The binder, an antibody Fv, covered a largely helical surface of a Streptomyces peptidoglycan-binding protein, where small hydrophobic patches lay among charged side chains and exposed backbone. All structures here were modeled, and every effect on binding is a prediction drawn from them rather than a measurement.

Target sequence: MLSVGSRGPDVVDLQQRLQGIGLYTGAADGYFDVSLQTALRRYQTARNIPQEDGAYGPLTRVVLTAETG

Starting binder: VH: QVQLVESGGGVVQPGRSLRLSCAASGFTLSKYFMHWVRQAPGKGLEWVAVIYSGIDFKYYTDSVKGRFTISRDNSKNTLYLQMNTLRAEDTAVYYCARRMKRKGRLYSHAMDVWGKGTTVTVSS VL: DIQMTQSPSSLSASVGDRVTITCRASQSVFKLLNWYQQKPGKAPKLLIYAASSLQSGVPSRFSGSGSGTDFTLTISSLQPEDFATYYCQQEFYYPLTFGGGTKVEIK

This is the structural model for those sequences.
């Protein structure tokens, strides 16, 4: 589960996938900040995933990876 | 050579069921997200459902939730729409459509291949 | 649900005219907006994806622009085969939604 304050290559991967959709416009720098959280919440709202609100959990990962694969 | 062909439409009474089929050729259906889109006589396009590739995930428009089921049979390279408890407002031409693959880093859900459509008429 | 409002609902134009069709989303869909062409009795055909990307095999006289809520399809010089109905479609929020269509007719 990734959230604000998380860092590393899994955060880079998340940033790149949301960039490819057009939801995230920041750098893919591996730091999970509020701007990434905002983009992630928009995605989760669009996919009806309220239980992971603002956090990159297993359900969001499965759906986002299928869509951006 | 890529083609989608729908079948199974017909005239039925309200409350009855129909199953639509969409046979794919020239590509492996299970590798693509697949959609159903309908068009009532003289009206615009209405998205109905999607089935994801790679995971067992599906979405439906609200008016068909609980009544329609999208599915596929990978051994027959065929997409299905099971339509139960049909209503007059379900009368339409039903198209199946394929989601395009990624182009570079750009991801899209655009529907690049469409079938010819099959007509469902629900009337008493 | 995201409402997609197309303008105009119909238009008459001559061969060679520049045609502009607009599409407005009830909330931002970013660049996740597609355009389709449909001729009577036929299935829709994808023209533009991701707001401005031209689908393979589509003539370059078609172009798309916009982001957020406001989008435009332009036909730079209308040809006889372009008389059809055009639909925008947002691809981000479920349910996926189409505009009401714009019928382009011969003047």
């Amino acid at each position: 589960m990734l959230s604000v304050g998380s860092r590393g290559p899994d955060v880079v991967d998340l940033q790149q996938r949301l960039q490819g959709i057009g939801l995230y416009t920041g750098a893919a720098d591996g730091y999970f900040d509020v701007s990434l959280q905002t983009a992630l919440r928009r995605y989760q709202t669009a996919r009806n995933i309220p239980q992971e609100d603002g956090a990159y959990g297993p359900l969001t990962r499965v759906v986002l990876t299928a869509e951006t694969g | 050579q890529v083609q989608l062909v729908e079948s199974g439409g017909g005239v039925v009474q309200p409350g009855r069921s129909l199953r639509l089929s969409c046979a794919a050729s020239g590509f492996t259906l299970s590798k693509y997200f697949m959609h159903w889109v309908r068009q009532a006589p003289g009206k615009g396009l209405e998205w109905v459902a999607v089935i994801y590739s790679g995971i067992d995930f599906k979405y439906y428009t609200d008016s068909v939730k609980g009544r329609f089921t999208i599915s596929r049979d990978n051994s027959k390279n065929t997409l299905y729409l099971q339509m139960n408890t049909l209503r007059a407002e379900d009368t339409a031409v039903y198209y199946c459509a394929r989601r395009m693959k990624r182009k570079g880093r750009l991801y899209s859900h655009a529907m690049d291949v469409w079938g010819k459509g099959t007509t469902v008429t629900v009337s008493s | 649900d995201i409402q997609m409002t197309q303008s105009p609902s119909s238009l008459s134009a001559s061969v060679g005219d520049r045609v502009t069709i607009t599409c407005r989303a009830s909330q931002s869909v970013f660049k996740l907006l597609n355009w389709y062409q449909q001729k009577p009795g036929k299935a829709p055909k994808l023209l533009i994806y991701a707001a401005s990307s031209l689908q393979s095999g589509v003539p370059s006289r078609f172009s798309g622009s916009g982001s957020g809520t406001d989008f435009t399809l332009t036909i730079s010089s209308l040809q006889p085969e372009d008389f059809a109905t055009y639909y925008c479609q947002q691809e981000f929020y479920y349910p996926l939604t189409f505009g009401g269509g714009t019928k382009v007719e011969i003047k």

Binder residues carry H: or L: for the heavy or light chain, numbered sequentially along each; unprefixed residues belong to the target. Initially, the heavy chain gathered around E67 and reached G20 and R47, while the light chain covered L23 and the helix from R42 to R47. Each design was made from, and compared with, the best so far, called the parent sequence.

## Design 1: H:Y52R + H:Y107W

H:Y52 had hydrogen-bonded to E67, while H:Y107 lay against G20, I21 and T68, bonding to the G20 and T68 backbones. With arginine and tryptophan in their places, the binder was predicted to bind far less readily. No reliable pose emerged to explain why.

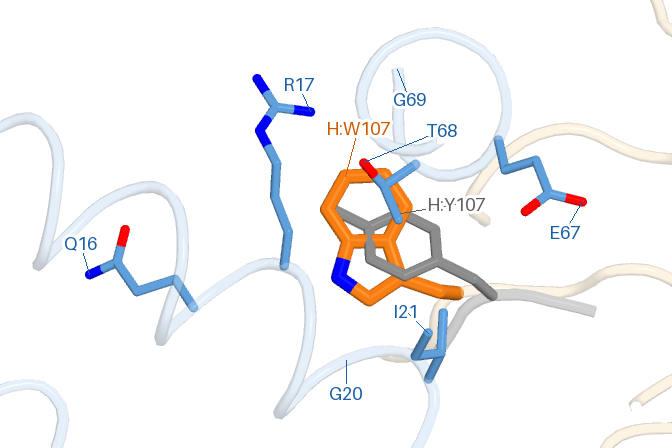
H:Y107W near G20, I21 and T68, with the old side chain gray, the new one orange and target residues blue. Only one of the repeated predictions is pictured each time, with dashes for its possible hydrogen bonds; the description keeps to bonds found in a majority of the models.

## Design 2: H:Y52I + H:F57Y

Isoleucine replaced the tyrosine at E67, and H:F57, which rested on L59 and V63, acquired a hydroxyl. The computed consequence for complex formation was a large loss. The binder could not be placed with confidence, leaving the cause open.

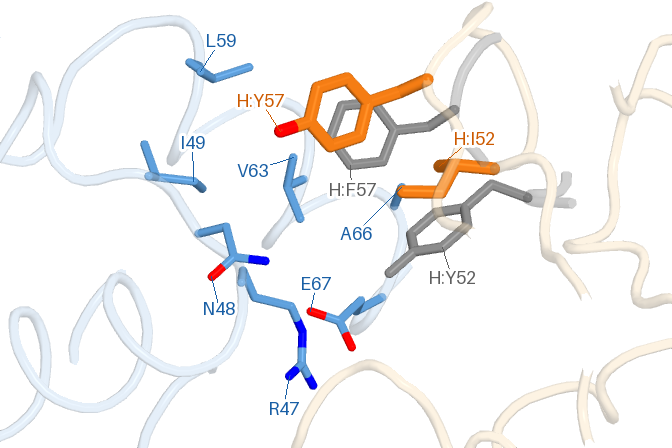
H:Y52I + H:F57Y near L59, V63 and E67.

## Design 3: L:L96F

L:L96, in the third light-chain loop, had no lasting target contact. Predicted binding strength with phenylalanine seemed higher than for the parent sequence, and the swap was kept. The new ring made no steady contact either, but L:F92 exchanged Y43 for R42, suggesting an indirect effect on the loop's seating.

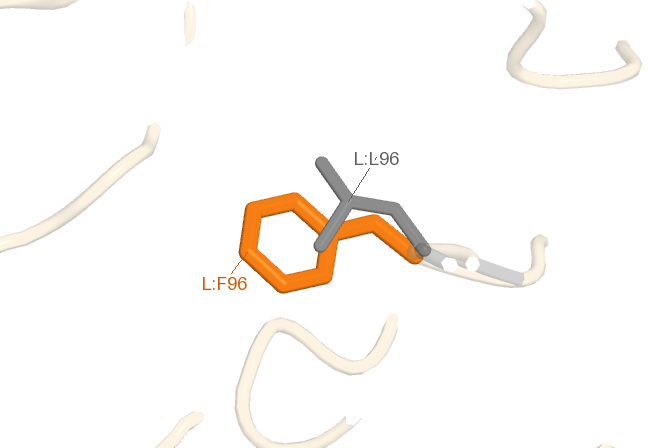
L:L96F, with no target residue close enough to draw.

## Design 4: H:S108T + L:Y93I

H:S108 had no steady target partner, and L:Y93 leaned on A46. The computed verdict was a large gain, so both swaps were carried forward. Isoleucine still met A46, and threonine remained unengaged. L:L32 gained G22 and L23, while H:Y107 left I21. The beta-branched side chains may have adjusted their loops, though this design could not separate their contributions.

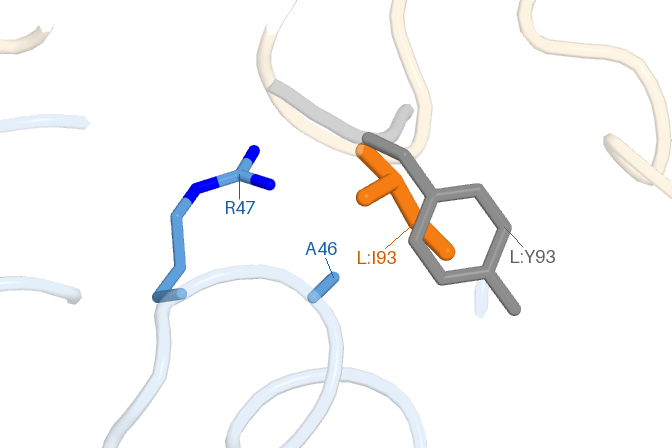
L:Y93I beside A46 and R47.

## Design 5: L:L32F + L:Y94F

L:L32 had nestled against I21, G22 and L23, and L:Y94 against R47. Predicted affinity after both became phenylalanine was greatly reduced. L:F32 retained only I21, while L:F94 kept R47 and added a backbone bond to A46. Heavy-chain hydrogen bonds to R47 and G20 disappeared, so the pair may have shifted the whole interface.

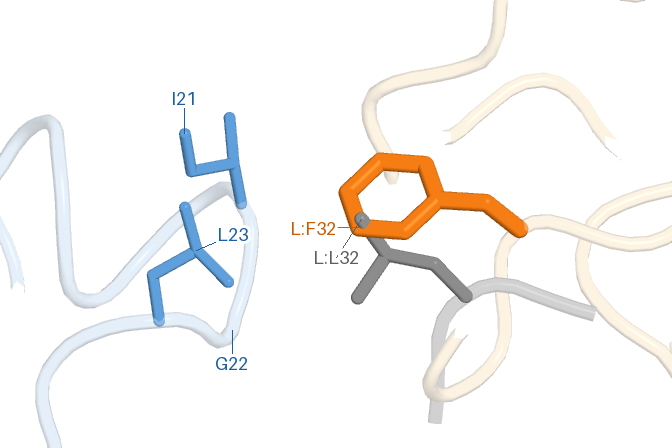
L:L32F beside I21, G22 and L23.

## Design 6: H:F33K + H:Y107D

H:F33 had covered A66 and E67, and H:Y107 covered G20 and T68. Charged replacements pushed modeled binding sharply downward. Lysine bonded to the A66 backbone, and aspartate to that of G69 instead of T68, but packing on A66 and G20 was lost. The new bonds probably could not repay the loss of aromatic surface and the cost of desolvating charges.

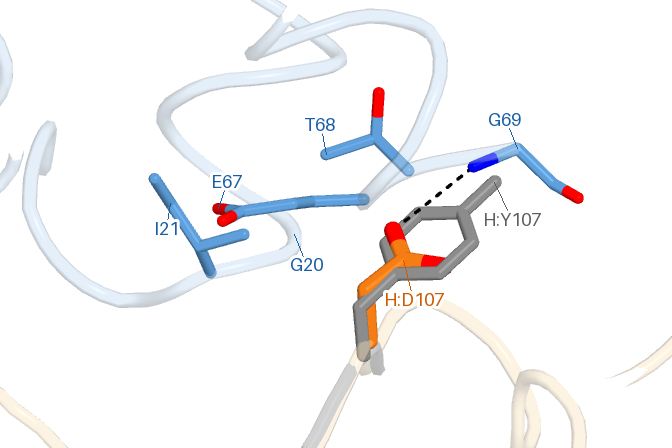
H:Y107D near G20, T68 and G69.

## Design 7: L:F92W

L:F92 had sat among L23, R42 and A46, its backbone bonded to R47. With tryptophan, the binder was expected to engage the target far less readily. Those contacts survived, but L:L32 lost G22 and L23, suggesting that the larger ring crowded a neighbor off the target.

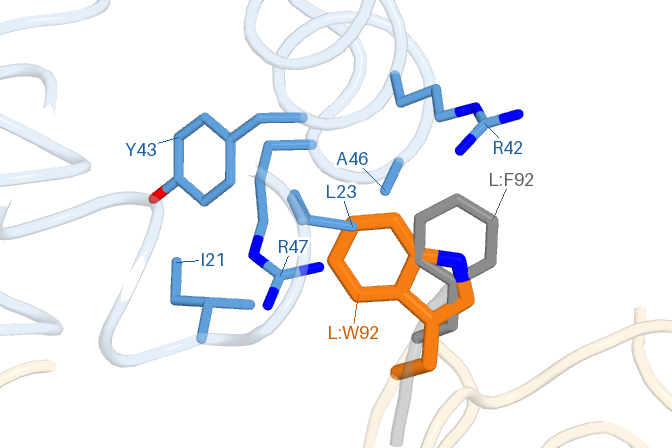
L:F92W among L23, R42, A46 and R47.

## Design 8: L:F30G

L:F30 had lain across L23 and R42. Removing its side chain brought a large predicted loss in complex formation. Glycine only grazed R42, and L:L32 lost G22. The ring had probably supplied useful nonpolar cover for the target's leucine and the arginine's stem.

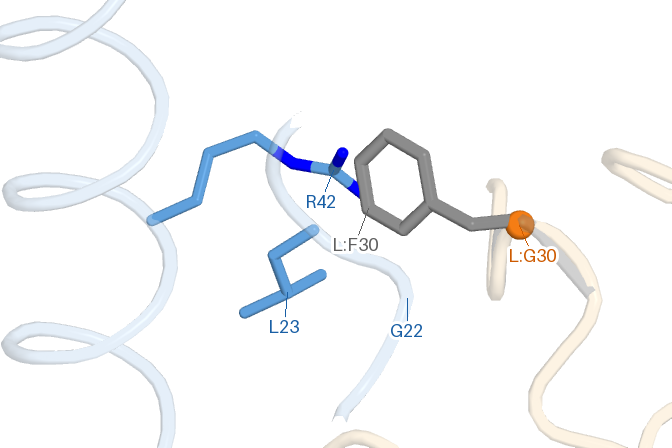
L:F30G near G22, L23 and R42.

## Design 9: H:H109R

In the parent sequence, H:H109 only brushed R47 and E67. Modeled binding strength for the arginine variant appeared lower. It formed a salt bridge with E67 but also approached R47, whose repulsion may have outweighed that attraction.

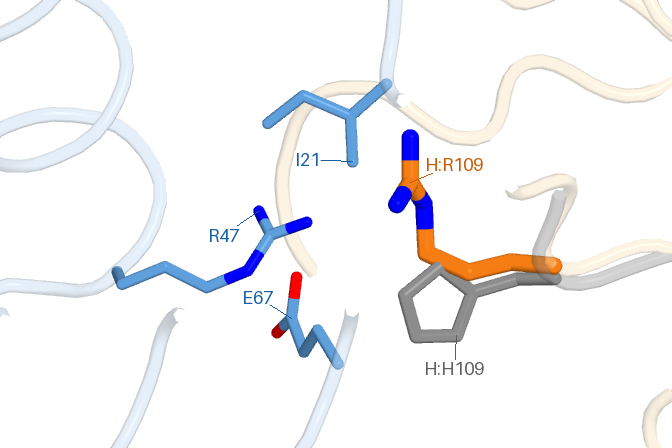
H:H109R near I21, R47 and E67.

## Design 10: H:Y52E + H:Y59L + L:F92I

H:Y52 had bonded to E67 and H:Y59 to the R47 backbone, while L:F92 contacted L23, R42, A46 and R47. The predicted verdict was a heavy loss. No dependable pose resulted, so repulsion between the new glutamate and E67 remained just one possibility.

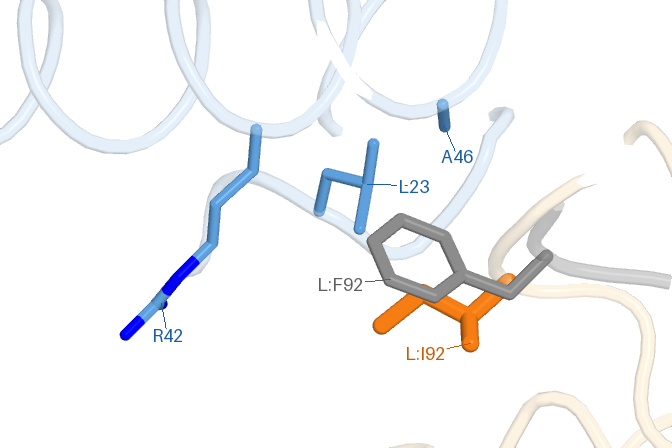
L:F92I near L23, R42 and A46.

## Design 11: H:Y52A + H:F57G

These swaps removed the H:Y52 ring from E67 and the H:F57 ring from L59 and V63. Computed affinity was about unchanged, and the parent sequence stayed. Neither small residue held a target contact, and H:Y59 lost its bond to R47. Apparently the rings were dispensable, at least when removed together, which their contacts did not explain.

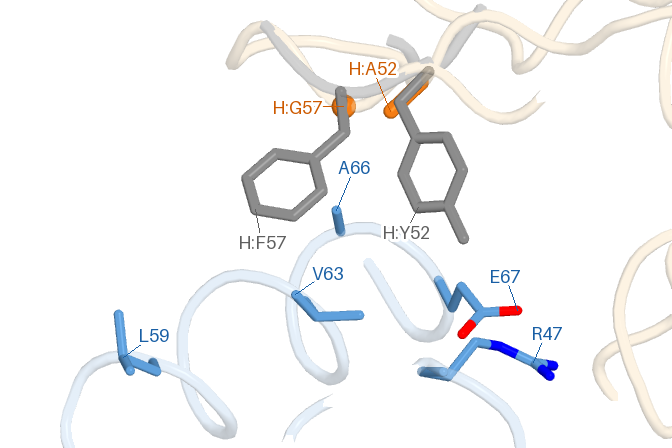
H:Y52A + H:F57G near L59, V63 and E67.

## Design 12: H:R99F + L:E91D

H:R99 had pressed against E67 and bonded to its backbone; L:E91 skimmed R47. Together the swaps drove predicted binding far down. The pose was uncertain, though phenylalanine's side chain could not have supplied arginine's hydrogen bond.

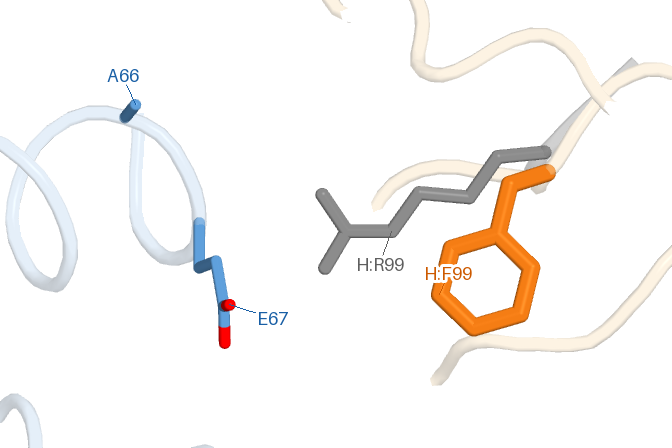
H:R99F near A66 and E67, with the variant laid onto the parent sequence's pose.

## Design 13: H:Y107N + L:F30W + L:I93L

H:Y107 had met G20 and T68, L:F30 covered L23 and R42, and L:I93 touched A46. The altered binder was predicted to bind much less readily. Without a trustworthy pose, the loss could not be traced to any one swap.

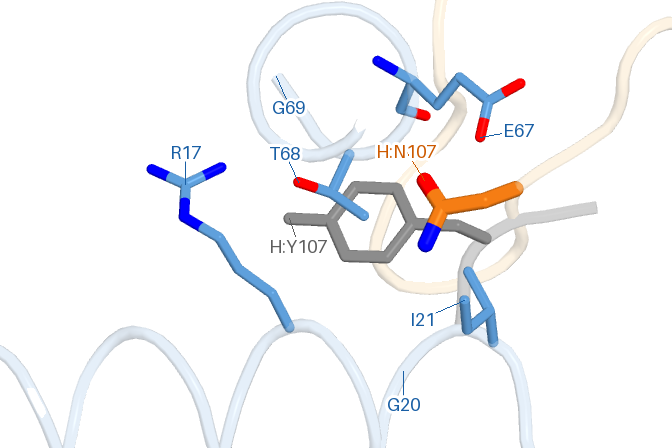
H:Y107N near G20, I21 and T68.

## Design 14: H:Y52N + L:F30N

Asparagines replaced H:Y52 at E67 and L:F30 at L23 and R42. The modeled consequence was a large loss of binding. H:N52 scarcely reached A66, and H:I55 left V62 and A66. L:N30 bonded to R42 and the G22 backbone but no longer covered L23. As with glycine, missing nonpolar cover may have contributed.

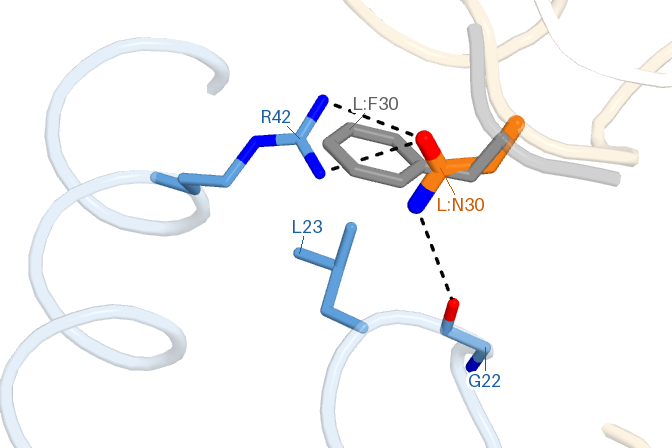
L:F30N beside G22, L23 and R42.

## Design 15: H:F57V + H:R105S + H:D112G

H:F57 had rested on L59 and V63, H:R105 grazed Q16 and G20, and H:D112 had no steady target partner. Predicted binding strength came out higher, and this design became the parent sequence. Valine and glycine held no target contacts, serine brushed G20, H:Y107 lost its bond to T68, and L:L32 left G22. These contacts did not account for the gain.

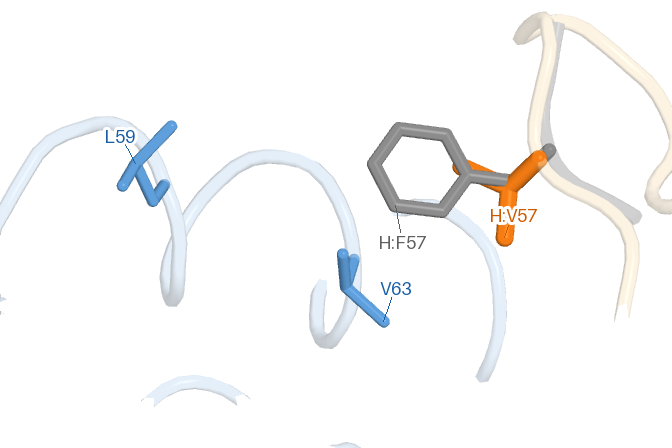
H:F57V near L59 and V63.

## Design 16: L:E91S + L:I93Y

L:E91 had skimmed R47, and L:I93, here returned to tyrosine, sat on A46. The computed verdict was a loss. Serine made no lasting contact and tyrosine kept A46, but L:L32 lost L23. This mirrored design 4, hinting that L:I93 helped seat L:L32, although neither design isolated it.

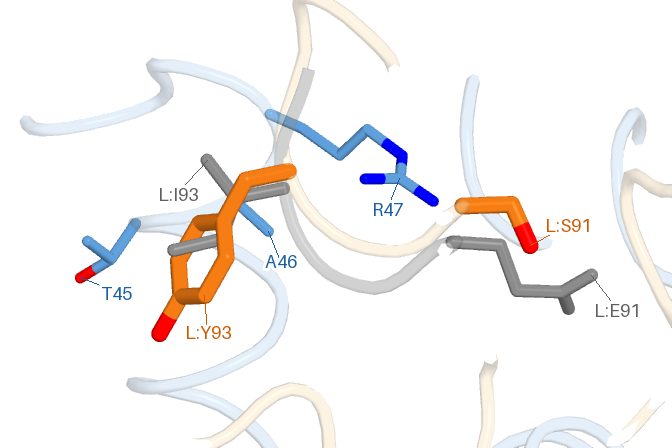
L:E91S + L:I93Y near T45, A46 and R47.

## Design 17: H:Y59S + L:L32F

H:Y59 had lain against R47 and bonded to its backbone, while L:L32 touched L23. Expected affinity after these swaps was much reduced, and no convincing pose was found. L:L32F also appeared in design 5, casting suspicion on a ring there, but serine's shorter reach could equally have mattered.

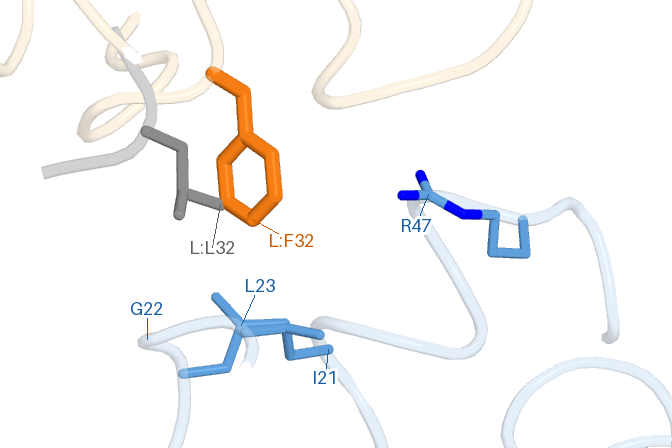
L:L32F near I21, G22, L23 and R47.

## Design 18: H:I55W

H:I55 had spanned V62 and A66. Tryptophan pushed predicted binding downward. It kept only V62, while H:Y52 picked up V63 and A66. The compact isoleucine probably fitted these adjacent helical turns better.

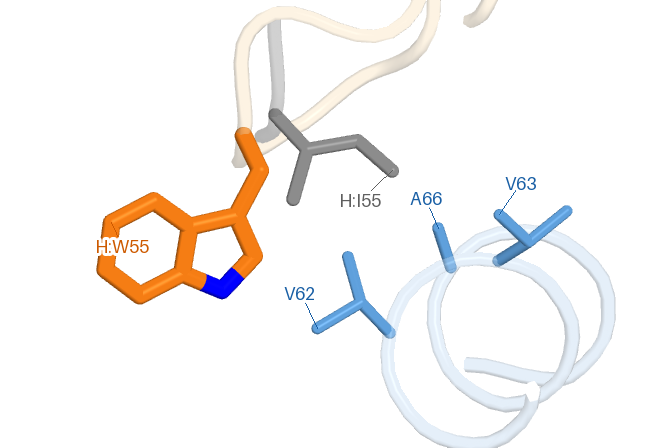
H:I55W beside V62, V63 and A66.

## What the predictions favored

The best sequence was design 15, predicted to bind far better than the start and modeled with a confident interface. It carried H:F57V + H:R105S + H:S108T + H:D112G + L:Y93I + L:L96F.

Final binder: VH: QVQLVESGGGVVQPGRSLRLSCAASGFTLSKYFMHWVRQAPGKGLEWVAVIYSGIDVKYYTDSVKGRFTISRDNSKNTLYLQMNTLRAEDTAVYYCARRMKRKGSLYTHAMGVWGKGTTVTVSS VL: DIQMTQSPSSLSASVGDRVTITCRASQSVFKLLNWYQQKPGKAPKLLIYAASSLQSGVPSRFSGSGSGTDFTLTISSLQPEDFATYYCQQEFIYPFTFGGGTKVEIK

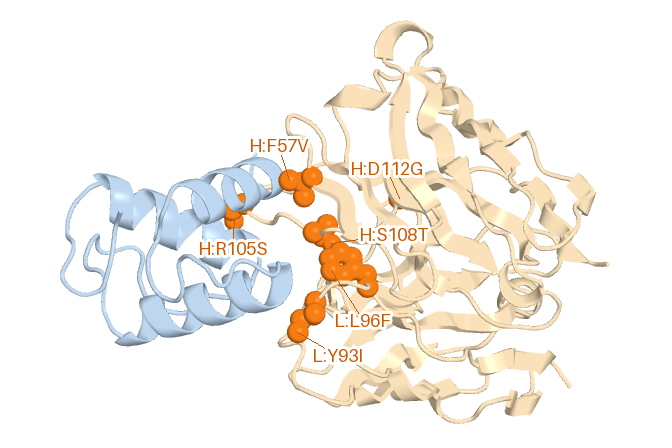
The whole final complex, with the target pale blue, the binder pale orange and side chains that differ from the start as orange spheres.

The clearest preference was for closely fitted nonpolar cover over L23, R42 and A46. Single swaps favored L:F30 over glycine, L:F92 over tryptophan and, away from direct contact, L:F96 over leucine. Support for aliphatic L:L32 and L:I93 came only from combined swaps.

On the heavy chain, the predictions favored compact H:I55 on V62 and A66, and histidine over arginine at H:H109, which bonded to E67 in the final model. The interface also retained aromatic H:F33 and hydrogen-bonding H:R99 at E67, H:Y107 across G20 and T68, and H:Y59 and L:Y94 against R47, though none was tested alone. H:Y52 kept its bond to E67, yet could be removed along with the H:F57 ring at little predicted cost.

Overall, the predictions argued against enlarging well-seated hydrophobic residues to tryptophan, trading interface rings for polar or charged side chains, and reaching for E67 with a positive charge that also approached R47.